User: The target is the protein-export chaperone SecB from Gluconacetobacter.

Target sequence: MTEGHAVDTISGAAAGPPASSPPPTPRALIVSQYVKSVAFAVPAAPGVHAAPKVLPVLTLDLDVDARQMDGSPTLFEVALTLRCRGNAAPAGQAPPAPVIFEADIAYASLVSLHDATPATLEALLLIEVPAMIFPAARNMLADLTREAGFAPVLMQPVDFSALYRARR

Starting nanobody, numbered sequentially along the chain: QLQLVETGGGLVKPGGSLRLSCVVSGFDVFVYQMAWVRQAPGKELEWVSSINGLVANIYYEDSVKGRFTISTDNAKNTLYLQMSSLKPEDTAVYYCARDDFDKGALKYWGQGTQVTVSS

Modelled complex:
Amino acid sequence: MTEGHAVDTISGAAAGPPASSPPPTPRALIVSQYVKSVAFAVPAAPGVHAAPKVLPVLTLDLDVDARQMDGSPTLFEVALTLRCRGNAAPAGQAPPAPVIFEADIAYASLVSLHDATPATLEALLLIEVPAMIFPAARNMLADLTREAGFAPVLMQPVDFSALYRARR
Amino acid sequence: QLQLVETGGGLVKPGGSLRLSCVVSGFDVFVYQMAWVRQAPGKELEWVSSINGLVANIYYEDSVKGRFTISTDNAKNTLYLQMSSLKPEDTAVYYCARDDFDKGALKYWGQGTQVTVSS
């Protein structure tokens, strides 16, 4: 509430108290989306392609990070880091299975926050924006693995609120 | 910080069933490859089953296929191993573990739960 400064005078501009309204809804607007980096290698080539098809055993890691742009209270970069390794056998065996392929994708968005408060900031950056940009990163992984001659790796939908809560 | 706690072990007759649970805190079971590993008395560790929710992939060691089912409950952040048609050869301490991308091996382990299959 602003200090009640409702004065109406005949001889001058008067400032009444601002009309009461509901608080604005915090939101994030996508300014741009972009690849920060992509690394992909198939150490098992060419031998993996000369043998009967092998279904790689997959290990994945997904991380979310956000940083503020220098000199801006409202601009942030939100980045997804997606790492995927295809192995010849499941983890937990000795010796460890050979690596078939490995992918490391950093995919990001520059976002502008509107009406965010300290209480809503992390949810916008670490839950909502990641959910908006995740499909693009997911499709990059599928495309890379398909182009490498494997069944495409298709990630399931991710609940970013659950991811955020579990890592806190 | 990171914690994995196995429960549900016990004594069961051959042909019986048990469900093991692994309650996880500090990370989301859905986004990591999770595994069950067992160690029979005097034997080396043996991988049993793995699940990765991000790609909906499930893997089993040959001797447990058709008898064991691995699953997760993401709301409870819990990993399960449903064991049926149990045999004396399944007697072991069962551990819940998480794969670590940077190490290429199982990094975080629980304390284990004893499963004994005996008449």
């Amino acid at each position: 509430m602003t200090e009640g400064h409702a004065v109406d005078t005949i001889s001058g501009a008067a400032a009444g108290p601002p009309a009461s309204s509901p608080p604005p809804t915090p939101r994030a607007l996508i300014v741009s989306q972009y690849v920060k980096s992509v690394a992909f290698a198939v150490p098992a080539a060419p031998g993996v392609h000369a043998a009967p098809k092998v279904l790689p055993v997959l290990t994945l890691d997904l991380d979310v990070d956000a940083r503020q742009m220098d000199g801006s209270p409202t601009l942030f970069e939100v980045a997804l880091t997606l790492r995927c390794r295809g192995n010849a056998a499941p983890a937990g065996q000795a010796p460890p299975a050979p690596v078939i392929f490995e992918a490391d994708i950093a995919y990001a968005s520059l976002v502008s926050l509107h009406d965010a408060t300290p209480a809503t900031l992390e949810a916008l950056l670490l839950i909502e924006v990641p959910a908006m940009i995740f499909p693009a990163a997911r499709n990059m992984l599928a495309d890379l693995t398909r182009e490498a001659g494997f069944a495409p790796v298709l990630m399931q939908p991710v609940d970013f609120s659950a991811l955020y809560r579990a890592r806190r | 910080q990171l914690q994995l706690v196995e429960t549900g072990g016990g004594l069961v007759k051959p042909g019986g069933s048990l469900r093991l649970s692994c309650v996880v805190s500090g990370f989301d079971v859905f986004v990591y490859q999770m595994a069950w590993v067992r160690q029979a008395p005097g034997k080396e560790l043996e991988w049993v089953s793995s699940i990765n929710g991000l790609v909906a992939n499930i893997y089993y060691e040959d001797s447990v296929k058709g008898r064991f089912t691995i699953s997760t409950d993401n709301a409870k952040n819990t990993l399960y191993l449903q064991m049926s048609s149990l045999k004396p050869e399944d007697t072991a301490v069962y551990y819940c573990a998480r794969d670590d991308f940077d190490k290429g091996a199982l990094k975080y382990w629980g304390q284990g739960t004893q499963v004994t299959v005996s008449s």

Model: The structures and binding changes discussed here are all computed predictions, not measurements.

User: What does V to N at position 55, in CDR2, do?

Model: Predicted binding is reduced, so the starting design remains the parent, the best design so far. Its V55 rests against the target's L58, L60 and M155, whereas this candidate cannot be placed reliably. A polar amide is probably a poor match for that hydrophobic patch.

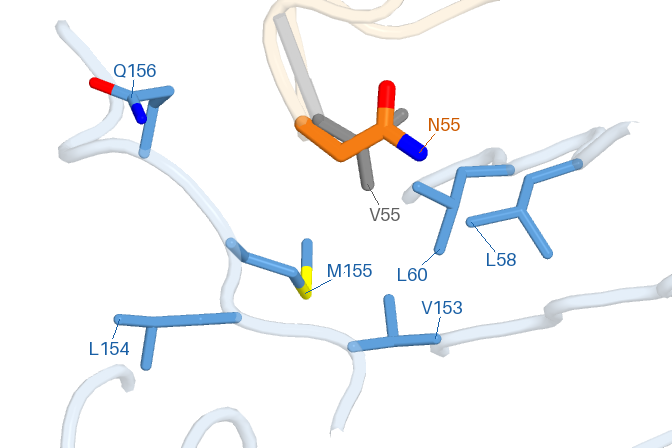
V to N at position 55, with the old side chain gray, the new one orange and target residues, including L58, L60 and M155, blue. The close-ups each come from a single predicted structure, whose polar contacts are dashed; the discussion ignores those that don't recur across predictions.

User: How about F to E at position 101, in CDR3?

Model: That reduces predicted binding, and F101 stays. The ring lies across the target's T59, D61 and R83 to R85, with a backbone hydrogen bond to R85. Glutamate forms a salt bridge with R83 but sits near the like charge of D61, and the binder's D102 loses its own bridge to R83. Lost packing and repulsion likely outweigh the new pairing.

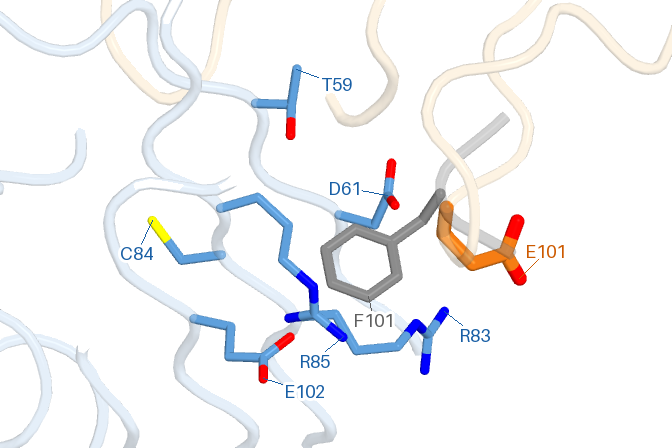
F to E at position 101, beside target residues D61, R83 and R85.

User: And F to W at position 101?

Model: Predicted binding is reduced here too. Tryptophan keeps the contacts with target R83 to R85 and reaches target E102, but leaves T59 and D61. The binder also loses hydrogen bonds to T59 and its salt bridge with R83. The larger ring seems to fit less well, and the parent keeps phenylalanine.

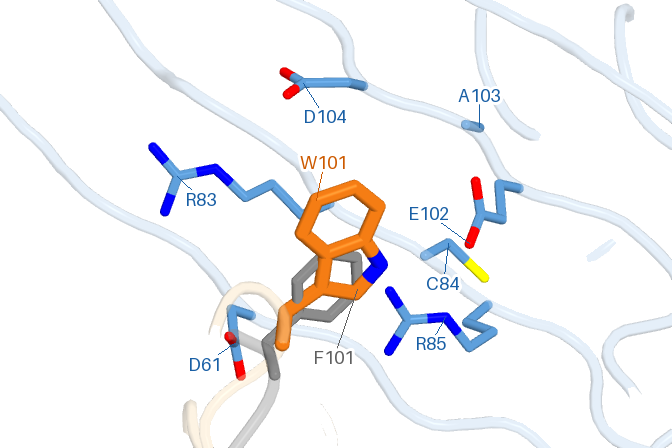
F to W at position 101, with target residues D61, R83, R85 and E102.

User: What about D to R at position 28, in CDR1, with N to H at position 52, in CDR2?

Model: The pair reduces predicted binding and is dropped. In the parent, D28 lies against target L163, and N52 grazes target L58 to L60. The candidate has no dependable modelled arrangement, so contacts cannot explain the loss, and neither swap can be singled out.

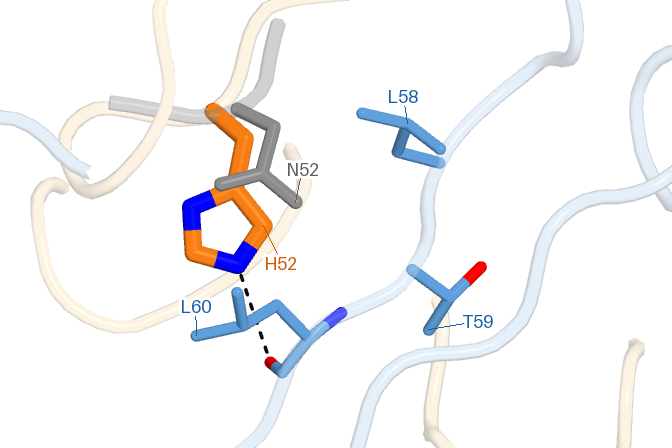
N to H at position 52, near target residues L58, T59 and L60.

User: What happens with Q to S at position 33, in CDR1?

Model: Predicted binding is essentially unchanged, so the parent stands. Glutamine hydrogen-bonds to target T59. Serine instead sits against T59 and bonds to the backbone of target L60, as the binder's N52 now does too. One set of polar contacts apparently substitutes for another.

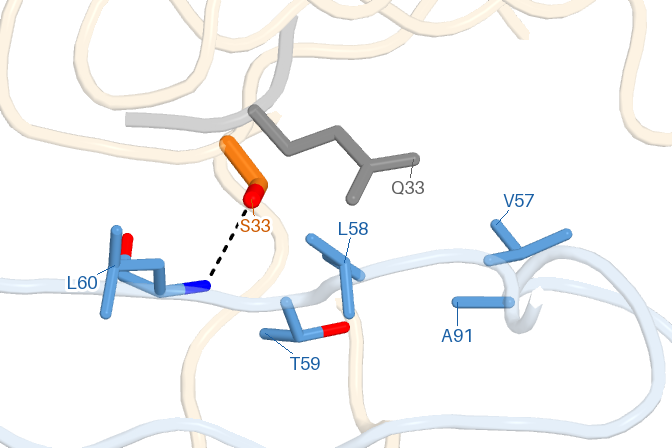
Q to S at position 33, alongside target residues T59 and L60.

User: And Q to R at position 33, with A to G at position 56 in CDR2?

Model: Predicted binding is greatly reduced, and neither swap is kept. The parent's Q33 bonds to target T59 and its A56 touches target Q156, but this candidate's placement is too uncertain to compare. Arginine might crowd the target strand, or glycine might loosen CDR2.

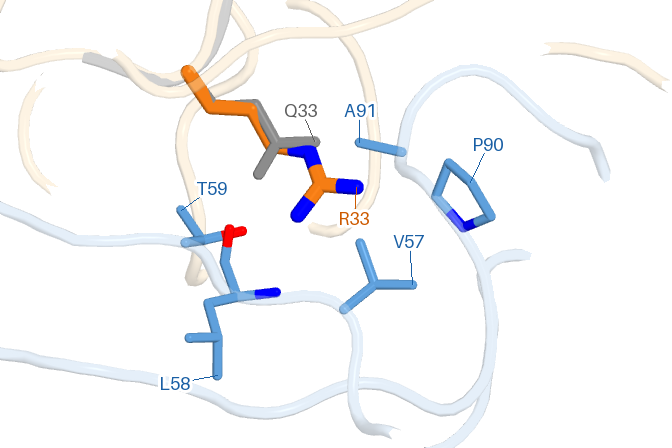
Q to R at position 33, overlaid on the parent's pose, with target residues V57, T59 and P90.

User: How does V to Y at position 31, in CDR1, fare?

Model: It improves predicted binding, and this candidate becomes the parent. Valine touches target L163. Tyrosine keeps that contact, adds target V158 and hydrogen-bonds to the backbone of D159, plausibly because it combines a longer reach with a hydroxyl.

The binder also shifts, which may contribute. Its F30 meets target Q156, V55 meets target V153, and N57 bonds to the backbone of target P56. In exchange, its L54, A56 and D99 lose links to the target's L60, Q156 and T59, respectively.

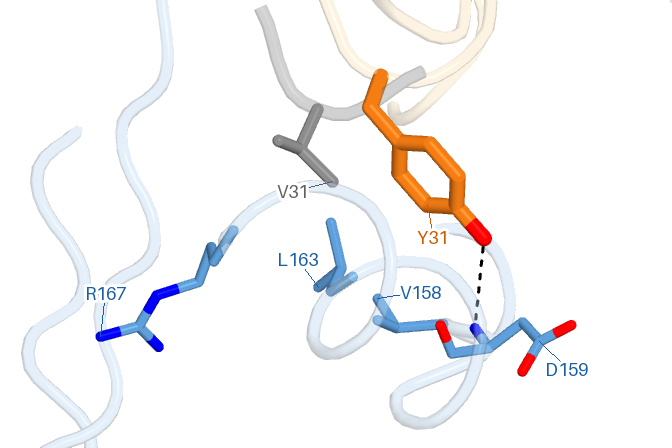
V to Y at position 31, with target residues V158, D159 and L163.

User: What about F to W at position 30, in CDR1, plus V to T at position 55?

Model: Predicted binding is sharply reduced, so both are discarded. The parent's F30 leans on target Q156, and V55 nestles among target L58, L60, V153 and M155. No trustworthy complex emerges for the candidate. A hydroxyl in that oily patch could be costly, echoing the asparagine result, but tryptophan may share the blame.

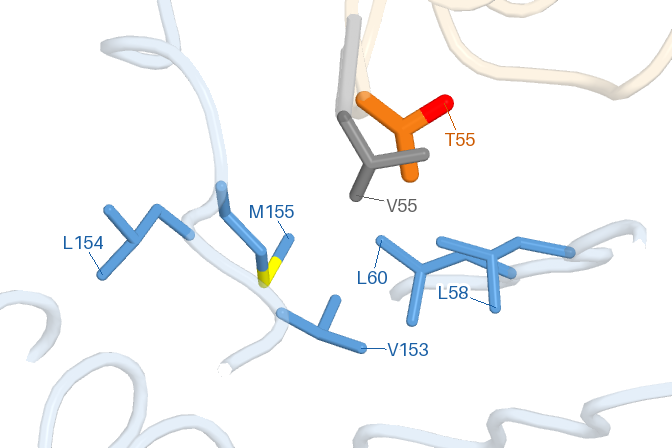
V to T at position 55, among target residues L58, L60, V153 and M155.

User: What does N to W at position 57, in CDR2, do?

Model: It greatly reduces predicted binding, and N57 stays. Asparagine hydrogen-bonds to the backbone of target P56 and L58. Tryptophan lies against target L55 and L58 without those bonds, while the binder's V55 loses L58 and Y31 loses target V158. Despite some new contacts elsewhere, the site seems to suit a small polar group that can pair with exposed backbone.

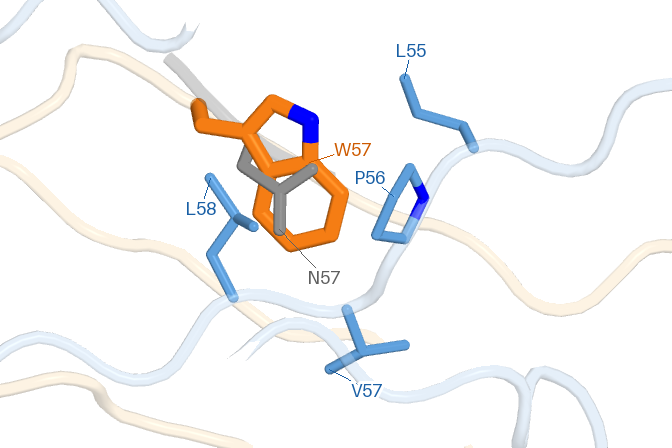
N to W at position 57, beside target residues L55, P56 and L58.

User: And G to S at position 53, in CDR2, with D to E at position 99, in CDR3?

Model: Predicted binding is improved, and both swaps pass into the parent. Position 53 only brushes target Q156 either way. Position 99 stays in light contact with target T59 and A91 and now skims G92, which the binder's framework W47 also reaches. These small differences do not clearly explain the gain or show which swap supplies it.

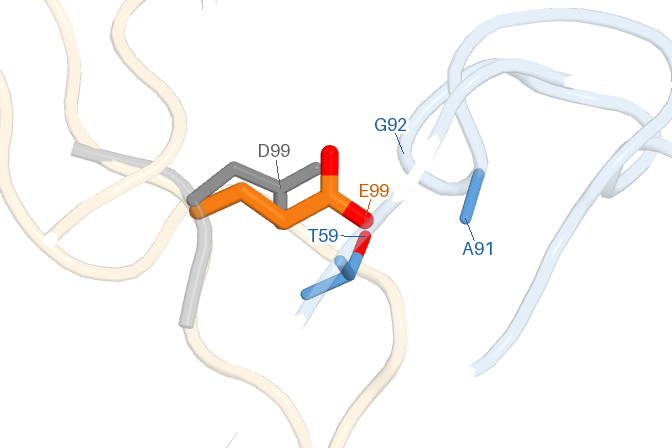
D to E at position 99, near target residues T59, A91 and G92.

User: How about F to R at position 101?

Model: Predicted binding is strongly reduced, leaving the parent as it is. Phenylalanine spans two target strands, covering T59 to D61 and R83 to R85. Arginine retains only D61, with which it forms a salt bridge. Together with glutamate and tryptophan, this suggests that a well-fitting ring matters more here than either charge or extra bulk.

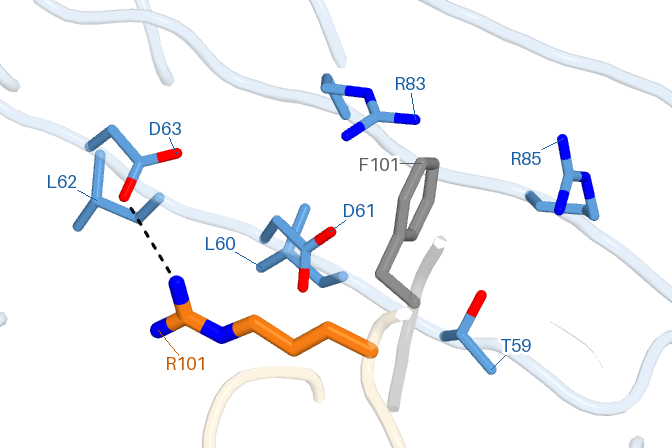
F to R at position 101, with target residues T59, D61, R83 and R85.

User: What comes of Q to L at position 33, with K to A at position 107 in CDR3?

Model: Together they improve predicted binding, making this the new parent. Leucine gives up the hydrogen bond to target T59 and settles against target V57 and T59, both of which offer methyl groups. The binder's E99 now hydrogen-bonds to T59 and forms a salt bridge with target R85. Position 107 has no lasting target contact before or after, so leucine is the likelier cause, though no candidate isolates it.

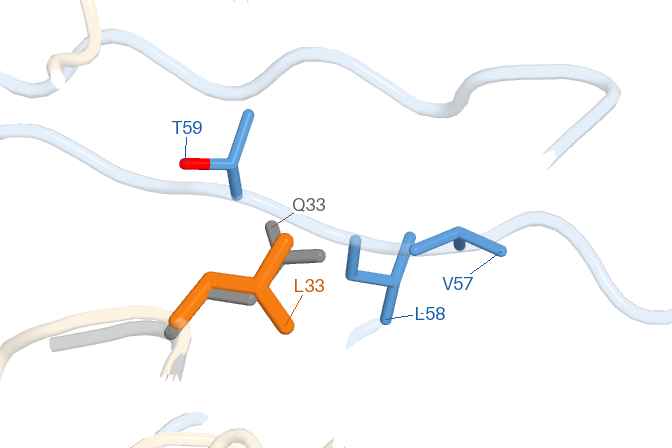
Q to L at position 33, facing target residues V57, L58 and T59.

User: What about A to H at position 56, with K to W at position 103 in CDR3?

Model: This leaves predicted binding about unchanged, and neither is adopted. The parent's A56 and K103 only graze target Q156 and P96, respectively, and their replacements make no consistent contact. Both positions appear peripheral.

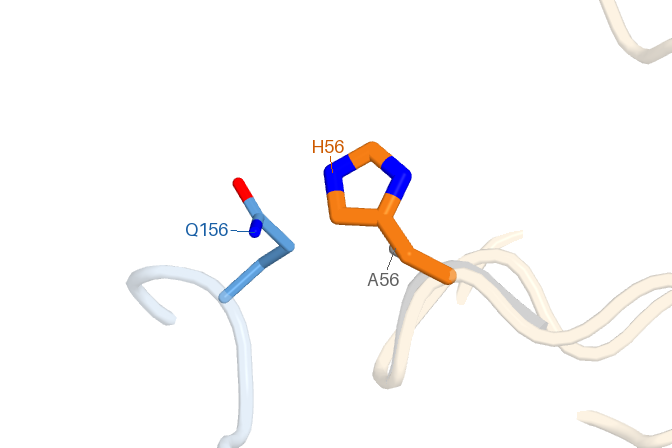
A to H at position 56, shown with target Q156.

User: And F to H at position 30, with D to E at position 102 in CDR3?

Model: Predicted binding is reduced, so the parent holds. Histidine loses phenylalanine's contact with target Q156 and only skims P157, while either acid at 102 pairs with target R83. The binder's L33 also comes away from target V57 and T59, and V55 from target V153. Looser packing is a plausible cause, though either swap could produce it.

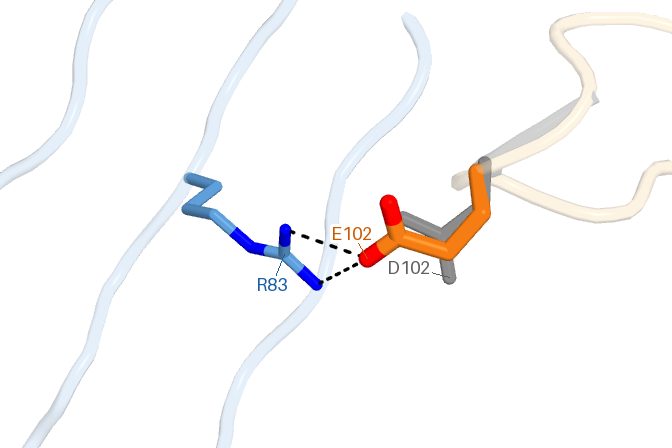
D to E at position 102, shown with target R83.

User: What does L to P at position 33 do?

Model: It reduces predicted binding, and leucine is retained. Proline still touches target T59 but not V57, and the binder's E99 loses its bonds to target T59 and R85. Proline's shorter reach and constrained backbone may both disturb this cluster.

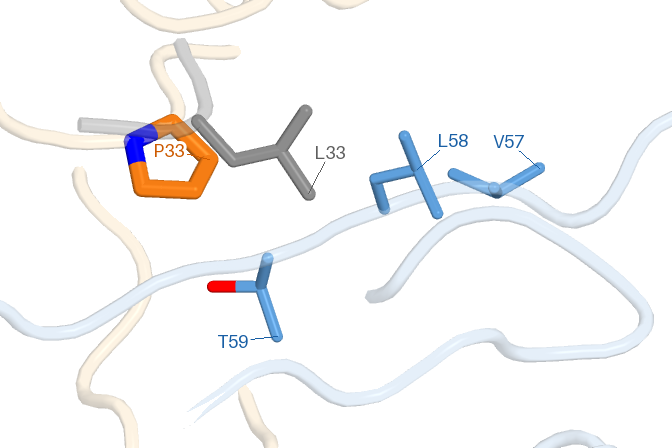
L to P at position 33, beside target residues V57, L58 and T59.

User: How about K to I at position 103 and A to Y at position 105, both in CDR3?

Model: Predicted binding is roughly unchanged, so the parent carries on. Isoleucine, like lysine, hardly meets target P96. Alanine only brushes target A91 and G92, whereas tyrosine lies against Q93, A94 and P96. Meanwhile the binder's L33 loses target T59. The added loop contact may be worth little, or be offset by that loss.

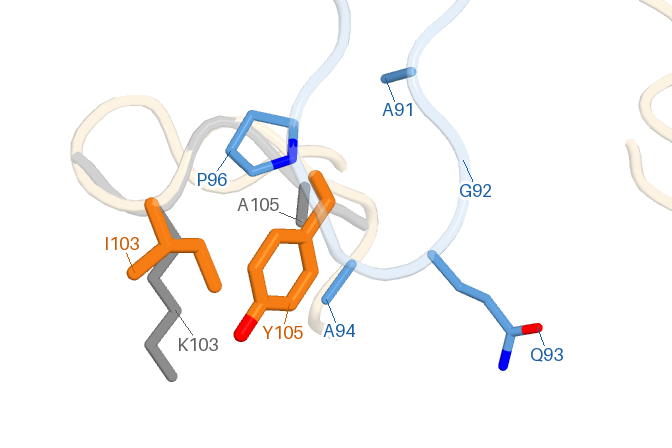
K to I at position 103 and A to Y at position 105, with target residues Q93, A94 and P96.

User: And L to I at position 33, with A to R at position 56?

Model: Predicted binding is greatly reduced, and both swaps are set aside. Isoleucine keeps target T59 but loses V57, while arginine rests on target Q156, which alanine only grazes. The binder's E99 loses its bridge to target R85, and V55 loses target V153. Branching next to the backbone may suit position 33 poorly, but arginine's share cannot be separated.

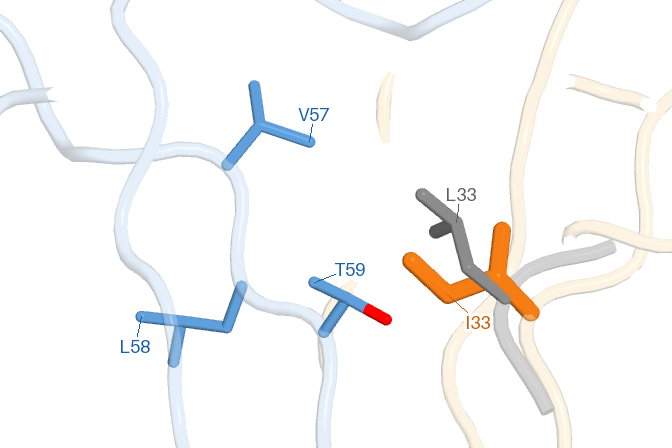
L to I at position 33, near target residues V57, L58 and T59.

User: Which design comes out best overall?

Model: The current parent, whose predicted binding is greatly improved over the start and whose interface is modelled with confidence. It carries Y31, L33, S53, E99 and A107.

Its sequence: QLQLVETGGGLVKPGGSLRLSCVVSGFDVFYYLMAWVRQAPGKELEWVSSINSLVANIYYEDSVKGRFTISTDNAKNTLYLQMSSLKPEDTAVYYCAREDFDKGALAYWGQGTQVTVSS

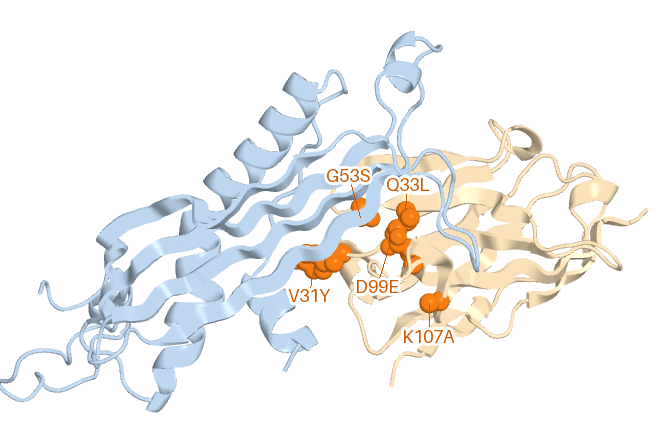
The whole final complex, with the target pale blue, the binder pale orange and side chains that differ from the start as orange spheres.

User: What does this target want from a binder?

Model: The predictions favor closely fitted hydrophobic side chains: phenylalanine at 101 across the target's two strands, valine at 55 in the patch around target L58 and M155, and tyrosine at 31 reaching target V158 and the D159 backbone. Leucine at 33, against target V57 and T59, also appears favored.

Around these, the preferred design has a small polar asparagine at 57 and acids at 99 and 102 that pair with target R85 and R83, although the acids' separate contributions are untested.

The predictions argue against polarity at 55, charge or a larger ring at 101, tryptophan at 57 and proline at 33. Arginine and isoleucine at 33 are suspect, but appear only in paired swaps. Larger aromatic groups at 103 or 105 bring no evident predicted benefit in the combinations tried.